User: How can a nanobody grip a site where greasy strand residues lie beside loops crowded with acids and bases? The target is a gammaproteobacterial YhcH/YjgK/YiaL family protein.

Target: MLFGNVNKLSLVSYVNPSFPKWIDEAMAIAQQQPDGKYTLSDESVFVLLMSPETEPFEKRKAEIHKQYLDIQVVLEGEENIGYTHELAEDALHLTELENDVAFFERASNEQLVHLAKGDFAVFFPNEVHRPLCAVSAPMKVRKAVIKIPLTAL

Starting nanobody: EVQLLESGGGLVQPGGSLRLSCAASGFTFENYSMSWVRQAPGKGPEWVSGISGYDGPKYYADSVQGRFTISRDNSKNTLYLQMNSLRAEDTAVYYCARDKDNGFGSPGDLDNFDSRGQGTLVTVSS

The two are predicted to dock like this:
Amino acid sequence: MLFGNVNKLSLVSYVNPSFPKWIDEAMAIAQQQPDGKYTLSDESVFVLLMSPETEPFEKRKAEIHKQYLDIQVVLEGEENIGYTHELAEDALHLTELENDVAFFERASNEQLVHLAKGDFAVFFPNEVHRPLCAVSAPMKVRKAVIKIPLTAL
Amino acid sequence: EVQLLESGGGLVQPGGSLRLSCAASGFTFENYSMSWVRQAPGKGPEWVSGISGYDGPKYYADSVQGRFTISRDNSKNTLYLQMNSLRAEDTAVYYCARDKDNGFGSPGDLDNFDSRGQGTLVTVSS
């Protein structure tokens, strides 16, 4: 998990030079376009703009992906995202997941990252994360989720 | 084989309510975003509502926001649409659709569905 802010993109360029580029593209789309799915300059990379409500932590499921990375950016409002370094051992040895996802009710040693406007987090394949956890009371959040296939890296 | 079977349509007066169901089989239901799409007579398809995989975020078209509620019961492999405060313009065939987006629903994107059912007719008539 990598945590940053869209106004501090120089700090993430050392991980992958395309991450700042794709974050900037997604932010530009979010300023001009309604919620929806939009392809970035790399046709295999897309952004999902969405305005869901956060829910209490105990109502959220943790998840993993195998073929895509997530860059989750908060545009408006706030959320907590649960994460852990503990691997989902039941799914670890699988090469693929049906529709590239597996869900879990529980995750060991889970921590919370707080995202406010302009904050982002990167979740890598096999990295357990629990998005859309309420910070206090449930609230509407607008977010951008950039989906990056491993083949684009 | 993917199968989606819609039910619960019918004739209802304006202001009335209906609950649509979609029975799913042939795939791991909880892993997929699911949507309701409708097609009014003489018009193209219109995305109505979606729900992300497992029991994730819910999305609504502006025309139905506040009146319709999407939900899913993963233990029964069933998608639901609760339709309240129905209007004449809600008259359409309603389709249950499966989305291929990696466990994340795309609001309003009709091109990402890889399966749909035969539909159930909803008629709102005064």

Advisor: It has to cover nonpolar surface while giving buried polar groups partners. Initially, binder CDR1 hydrogen-bonds to target Glu98, Asn99 and Val101, CDR2 meets target Lys61 and Phe103, and CDR3 covers target Leu48 and Met50. All complexes here are modelled, so outcomes are predictions rather than measurements. Numbering is sequential along each chain; swapped residues are the binder's, and their contacts the target's.

User: Glu30, Asp55 and Pro107 only graze the target. Do isoleucine in place of Glu30, serine in place of Asp55 and arginine in place of Pro107 weaken or strengthen association?

Advisor: Neither, by prediction. Ile30 meets Lys61 and Phe103, and Arg107 bonds to Asp35's backbone, but losses elsewhere may offset this. The start remains the running best.

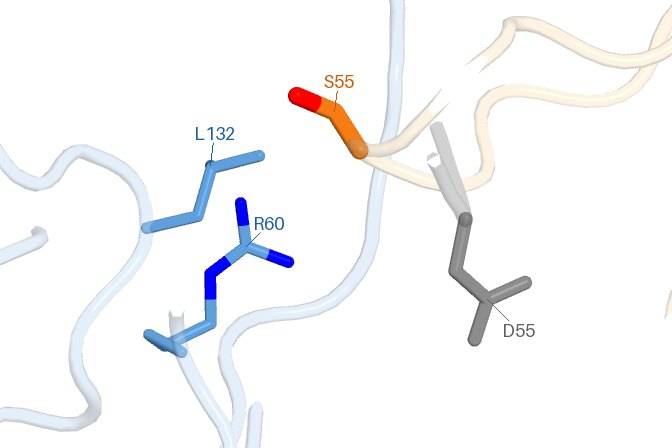
Serine (orange) in place of Asp55 (gray), with target Arg60 and Leu132 (blue). Dashes in these pictures mark polar contacts in a single prediction; the text counts only contacts that most of the models share.

User: Thr28 and Tyr32 hydrogen-bond to Glu98; Ser106 brushes Lys37. Do aspartate in place of Thr28, glutamate in place of Tyr32 and leucine in place of Ser106 improve recognition?

Advisor: No, predicted recognition worsens greatly, and no reliable pose emerges. The new acids plausibly repel target Glu98.

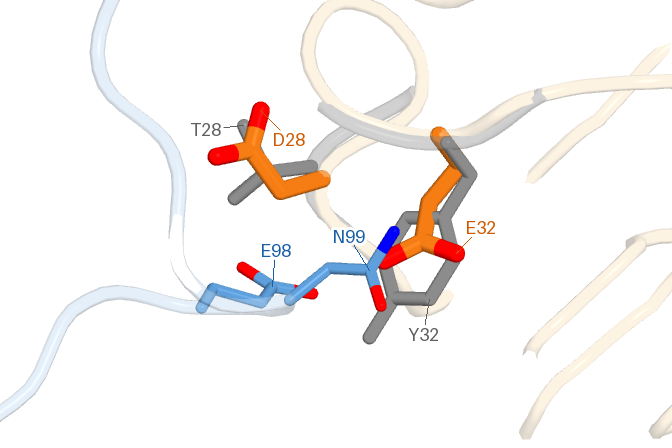
Glutamate in place of Tyr32 and aspartate in place of Thr28, overlaid on the earlier pose by target Glu98 and Asn99.

User: Tyr54 contacts Lys61 and Phe103, Gly56 grazes Arg60, and Phe104 covers Leu48 and Met50. Is binding worse with tryptophan in place of Tyr54, isoleucine in place of Gly56 and tyrosine in place of Phe104?

Advisor: No, modelled binding is about the same, and the swaps are dropped. Both rings keep their packing partners; Ile56 reaches Glu55 and Tyr104 bonds to Glu63, without evident net benefit.

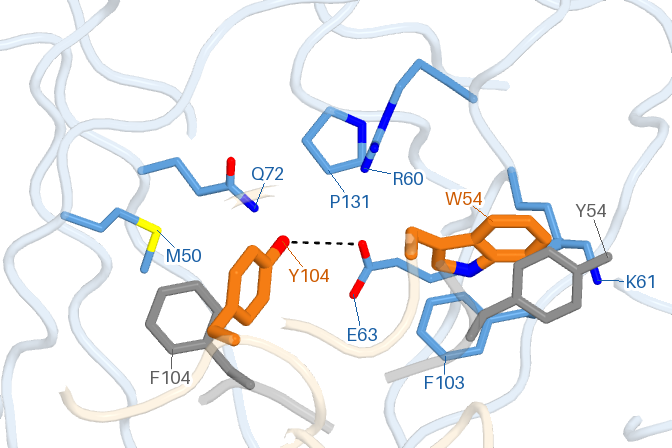
Tyrosine in place of Phe104 and tryptophan in place of Tyr54, with target Met50, Lys61, Glu63 and Phe103.

User: Phe27 skims Glu98, Thr28 bonds to it, and Asp101's backbone bonds to Asn99. Do lysine in place of Phe27, valine in place of Thr28 and glutamate in place of Asp101 leave binding unchanged?

Advisor: No, predicted binding goes down. Glu101 forms a salt bridge with Lys37, but Val28 merely rests against Glu98; the lost hydrogen bonds may matter more.

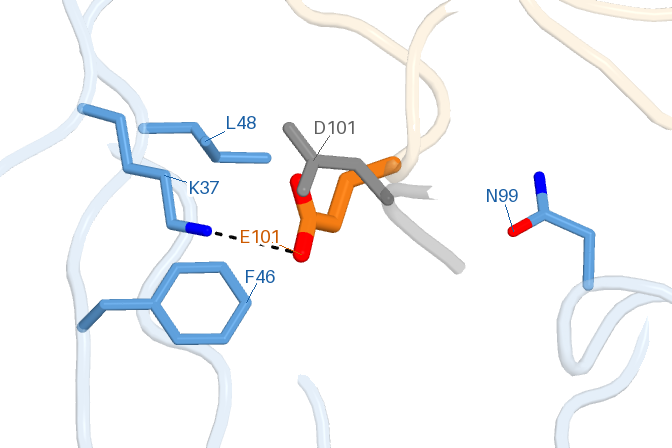
Glutamate in place of Asp101, with target Lys37 and Asn99.

User: Phe27 and Glu30 are peripheral, while Tyr54 hydrogen-bonds to Lys61. Do arginine in place of Phe27, lysine in place of Glu30 and glutamate in place of Tyr54 weaken or strengthen association?

Advisor: They weaken it in the model. Glu54 touches Lys61 and Phe103 without that bond, and binder Thr28 and Asn31 also lose hydrogen bonding, which probably contributes.

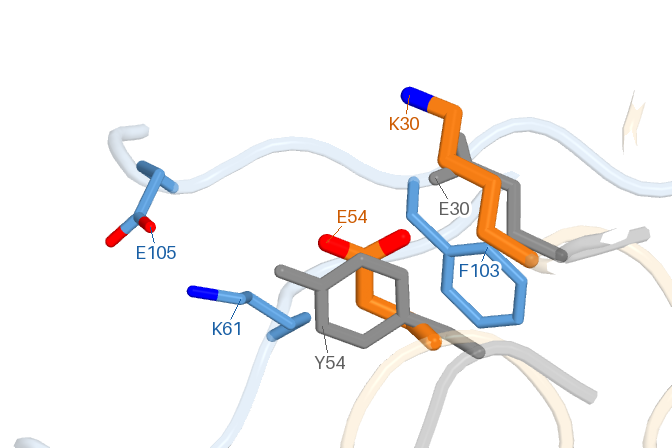
Glutamate in place of Tyr54 and lysine in place of Glu30, with target Lys61, Phe103 and Glu105.

User: Asn31 bonds to Glu98, Asn99 and Val101, Phe104 covers Leu48 and Met50, and Ser106 brushes Lys37. Do methionine in place of Asn31, tyrosine in place of Phe104 and lysine in place of Ser106 improve recognition?

Advisor: No, computed recognition is far worse, with no dependable pose. Methionine cannot reproduce asparagine's side-chain hydrogen bonds, a likely cause, though Lys106 could also repel target Lys37.

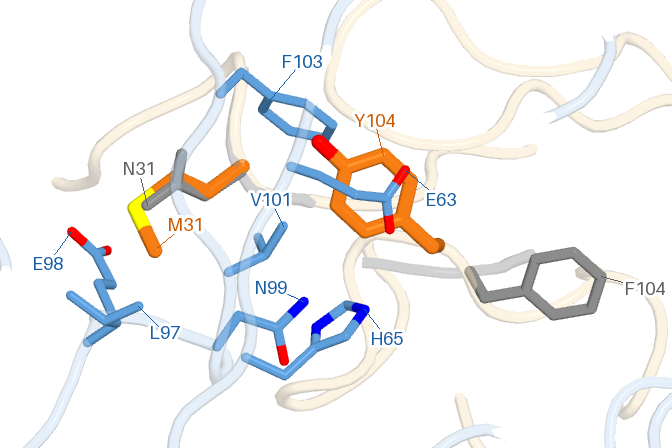
Tyrosine in place of Phe104 and methionine in place of Asn31, overlaid on the earlier pose near target Glu63, Glu98 and Val101.

User: Gly53 grazes Phe103, Gly105 has no lasting contact, and Pro107 skims Asp35. Is binding worse with asparagine in place of Gly53, valine in place of Gly105 and arginine in place of Pro107?

Advisor: No, predicted binding is far better, and this variant becomes the running best. Asn53 lies against Phe103, while binder Asn102 gains a bond to Asn99's backbone and contact with Val101. Val105 and Arg107 hold nothing steadily, so any contribution may come through loop shape.

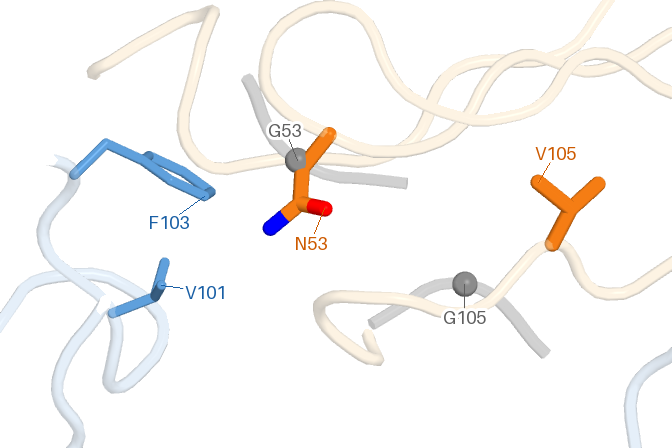
Asparagine in place of Gly53 and valine in place of Gly105, with target Val101 and Phe103.

User: Pro57 now rests on Pro52 and Leu132; Glu30 and Asp55 remain peripheral. Do isoleucine in place of Glu30, serine in place of Asp55 and serine in place of Pro57 leave binding unchanged?

Advisor: No, expected binding falls. Ile30 meets Phe103, but binder Asn53 loses it, and Ser57 only skims Pro52. Losing proline's nonpolar fit probably hurts.

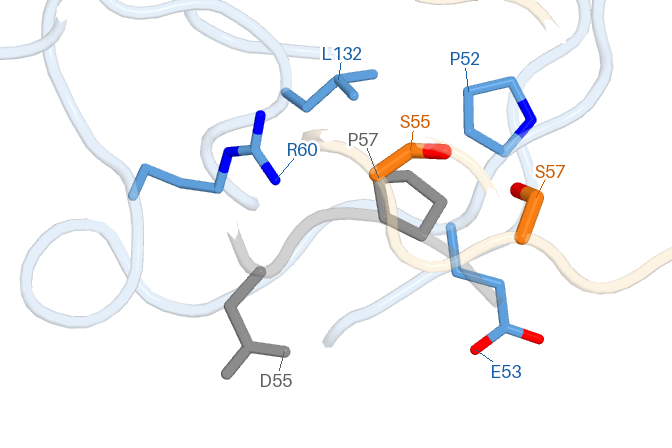
Serines in place of Pro57 and Asp55, with target Pro52, Arg60 and Leu132.

User: Phe104 now spans Gly36, Lys37, Leu48 and Met50; Phe27 grazes Glu98, and Gly103 grazes Met50. Do asparagine in place of Phe27, phenylalanine in place of Gly103 and serine in place of Phe104 weaken or strengthen association?

Advisor: They sharply weaken predicted association, leaving the pose uncertain. A ring next door apparently cannot replace the one at binder position 104.

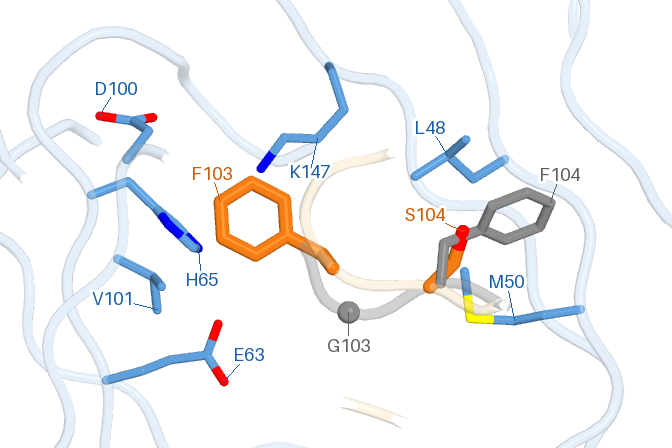
Serine in place of Phe104 and phenylalanine in place of Gly103, overlaid on the earlier pose near target Leu48 and Met50.

User: Phe27 skims Glu98, Gly56 skims Arg60, and Phe104 covers that strand patch. Do tyrosine in place of Phe27, isoleucine in place of Gly56 and tryptophan in place of Phe104 improve recognition?

Advisor: No, modelled recognition is much worse. Ile56 meets Met50 and Pro52, Trp104 loses Met50, and the binder shifts, shedding several CDR2 contacts. Added bulk may displace it.

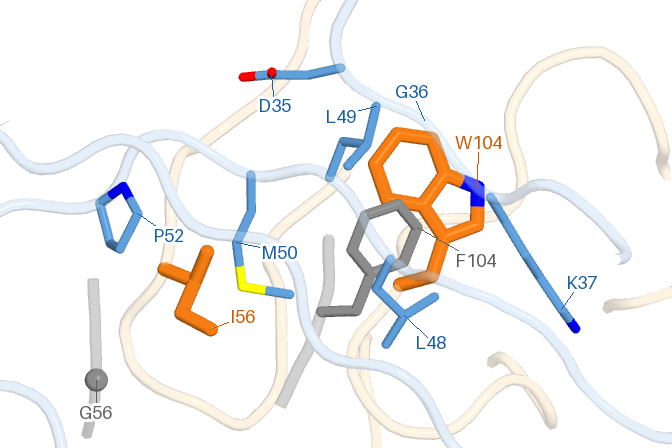
Tryptophan in place of Phe104 and isoleucine in place of Gly56, with target Lys37, Leu48, Met50 and Pro52.

User: Asn102 holds Asn99 and Val101; Glu30 and Asp55 hardly engage. Is binding worse with serine in place of Glu30, tyrosine in place of Asp55 and proline in place of Asn102?

Advisor: Yes, far worse by prediction. Pro102 only brushes Leu48 and Asn99, and CDR2 packing loosens. Proline donates no hydrogen bond and may distort CDR3.

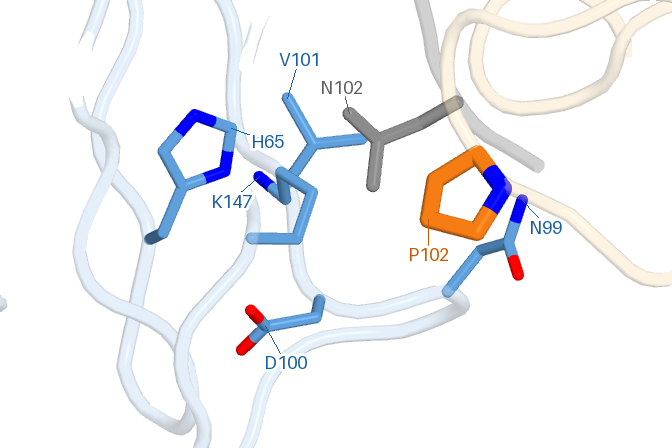
Proline in place of Asn102, with target Asn99 and Val101.

User: Asn53 lies against Phe103, Asp55 grazes Glu55, and Arg107 lacks a steady partner. Do alanine in place of Asn53, glycine in place of Asp55 and proline in place of Arg107 leave binding unchanged?

Advisor: No, computed binding drops steeply. Ala53 scarcely reaches Phe103, and binder Asn102 releases Asn99 and Val101, suggesting that the swaps disturb neighbouring contacts too.

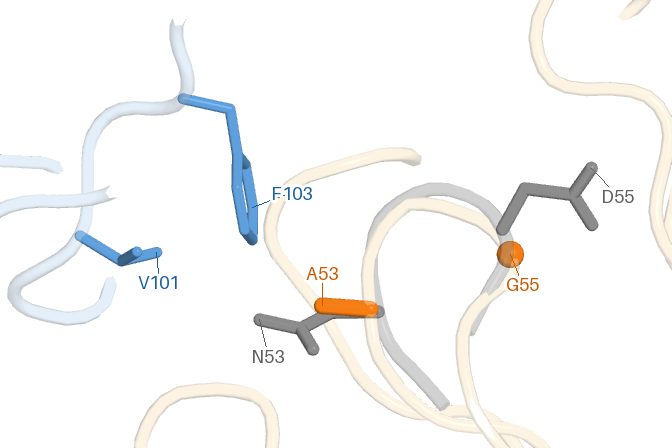
Alanine in place of Asn53 and glycine in place of Asp55, with target Val101 and Phe103.

User: Asn53 touches Phe103, unlike the partnerless Val105 and Arg107. Do isoleucine in place of Asn53, glycine in place of Val105 and proline in place of Arg107 weaken or strengthen association?

Advisor: They greatly weaken it in the model. Ile53 keeps Phe103, but binder Asn102 loses Val101 and binder Phe104 loses Gly36 and Lys37, perhaps because CDR3 changes shape.

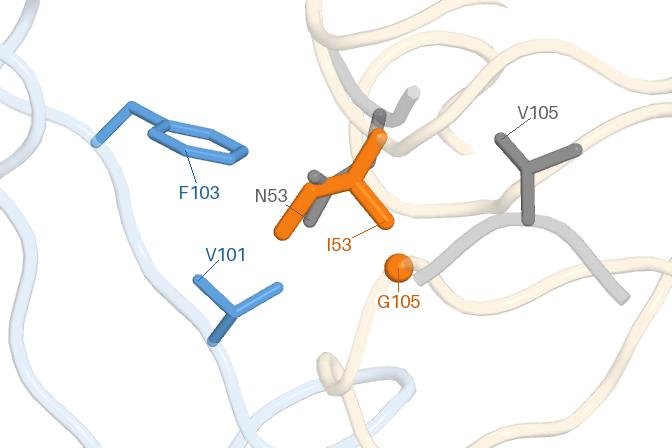
Isoleucine in place of Asn53 and glycine in place of Val105, with target Val101 and Phe103.

User: Tyr59 rests on Pro52, Phe104 covers the strand patch, and Asn112 brushes Lys37. Do serine in place of Tyr59, tryptophan in place of Phe104 and aspartate in place of Asn112 improve recognition?

Advisor: No, predicted recognition worsens greatly. Ser59 and Asp112 hold nothing, and Trp104 trades Gly36 and Lys37 for Leu132 and Val145. The larger ring may fit poorly.

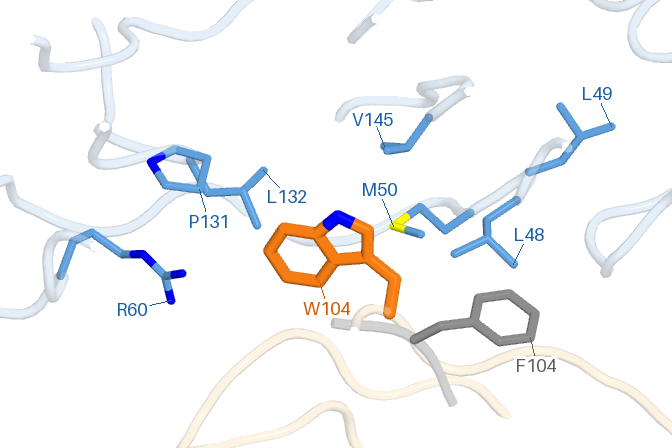
Tryptophan in place of Phe104, with target Leu48, Met50, Leu132 and Val145.

User: Tyr54 bonds to Lys61 and Glu105, Asn102 holds Asn99 and Val101, and Phe104 covers the strands. Is binding worse with histidine in place of Tyr54, glycine in place of Asn102 and glutamate in place of Phe104?

Advisor: Yes, it is expected to be far worse. His54 loses those bonds, Gly102 loses Val101, and Glu104 retains only Leu48. Charge against that greasy surface is probably costly.

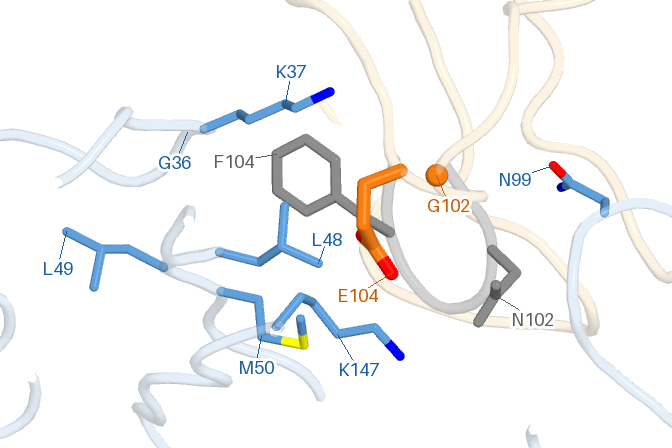
Glutamate in place of Phe104 and glycine in place of Asn102, with target Leu48, Met50 and Asn99.

User: Glu30 grazes Phe103, Asp99 has no lasting contact, and Phe104 covers the strands. Do isoleucine in place of Glu30, glutamate in place of Asp99 and tyrosine in place of Phe104 leave binding unchanged?

Advisor: No, predicted binding goes up, making this the running best. Tyr104 keeps the packing and hydrogen-bonds to Lys37's backbone, while Ile30 and Glu99 add no contacts. That bond may explain the gain, but no variant isolates tyrosine, and earlier combinations containing it bring no improvement.

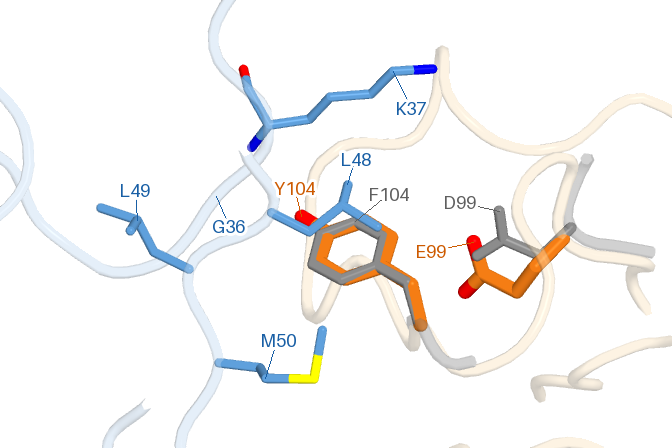
Tyrosine in place of Phe104 and glutamate in place of Asp99, with target Gly36, Lys37, Leu48 and Met50.

User: Which design is best overall?

Advisor: The one carrying Ile30, Asn53, Glu99, Tyr104, Val105 and Arg107. It has a confidently modelled interface and is predicted to bind far better than the start.

Final nanobody: EVQLLESGGGLVQPGGSLRLSCAASGFTFINYSMSWVRQAPGKGPEWVSGISNYDGPKYYADSVQGRFTISRDNSKNTLYLQMNSLRAEDTAVYYCAREKDNGYVSRGDLDNFDSRGQGTLVTVSS

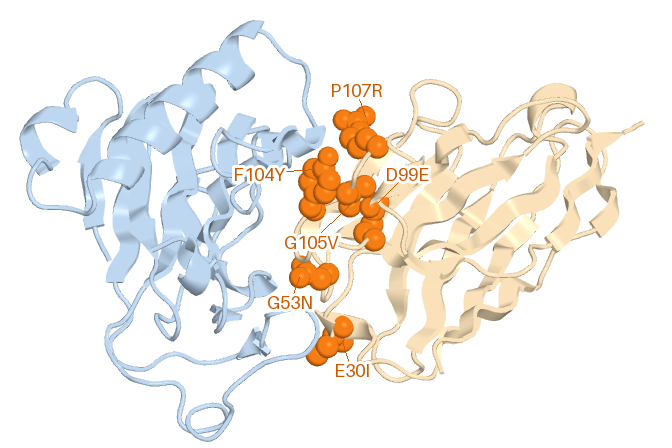
The final complex, with the target pale blue, the binder pale orange and changed side chains as orange spheres.

User: What does this target want from a binder?

Advisor: The predictions favor hydrogen-bonding side chains at binder Thr28, Asn31, Tyr32 and Asn102, facing the target loop from Glu98 to Val101. In CDR2, they favor Asn53 and aromatic Tyr54 against target Phe103, and nonpolar Pro57 against target Pro52 and Leu132. Binder position 104 suits phenylalanine or tyrosine across target Gly36, Lys37, Leu48 and Met50, possibly supported by binder Val105 and Arg107.

Because the swaps come in groups, individual blame is tentative. Still, the predictions favor avoiding acids facing target Glu98, the loss of binder Asn31, Asn53 or Asn102, and small, charged or oversized side chains at binder position 104.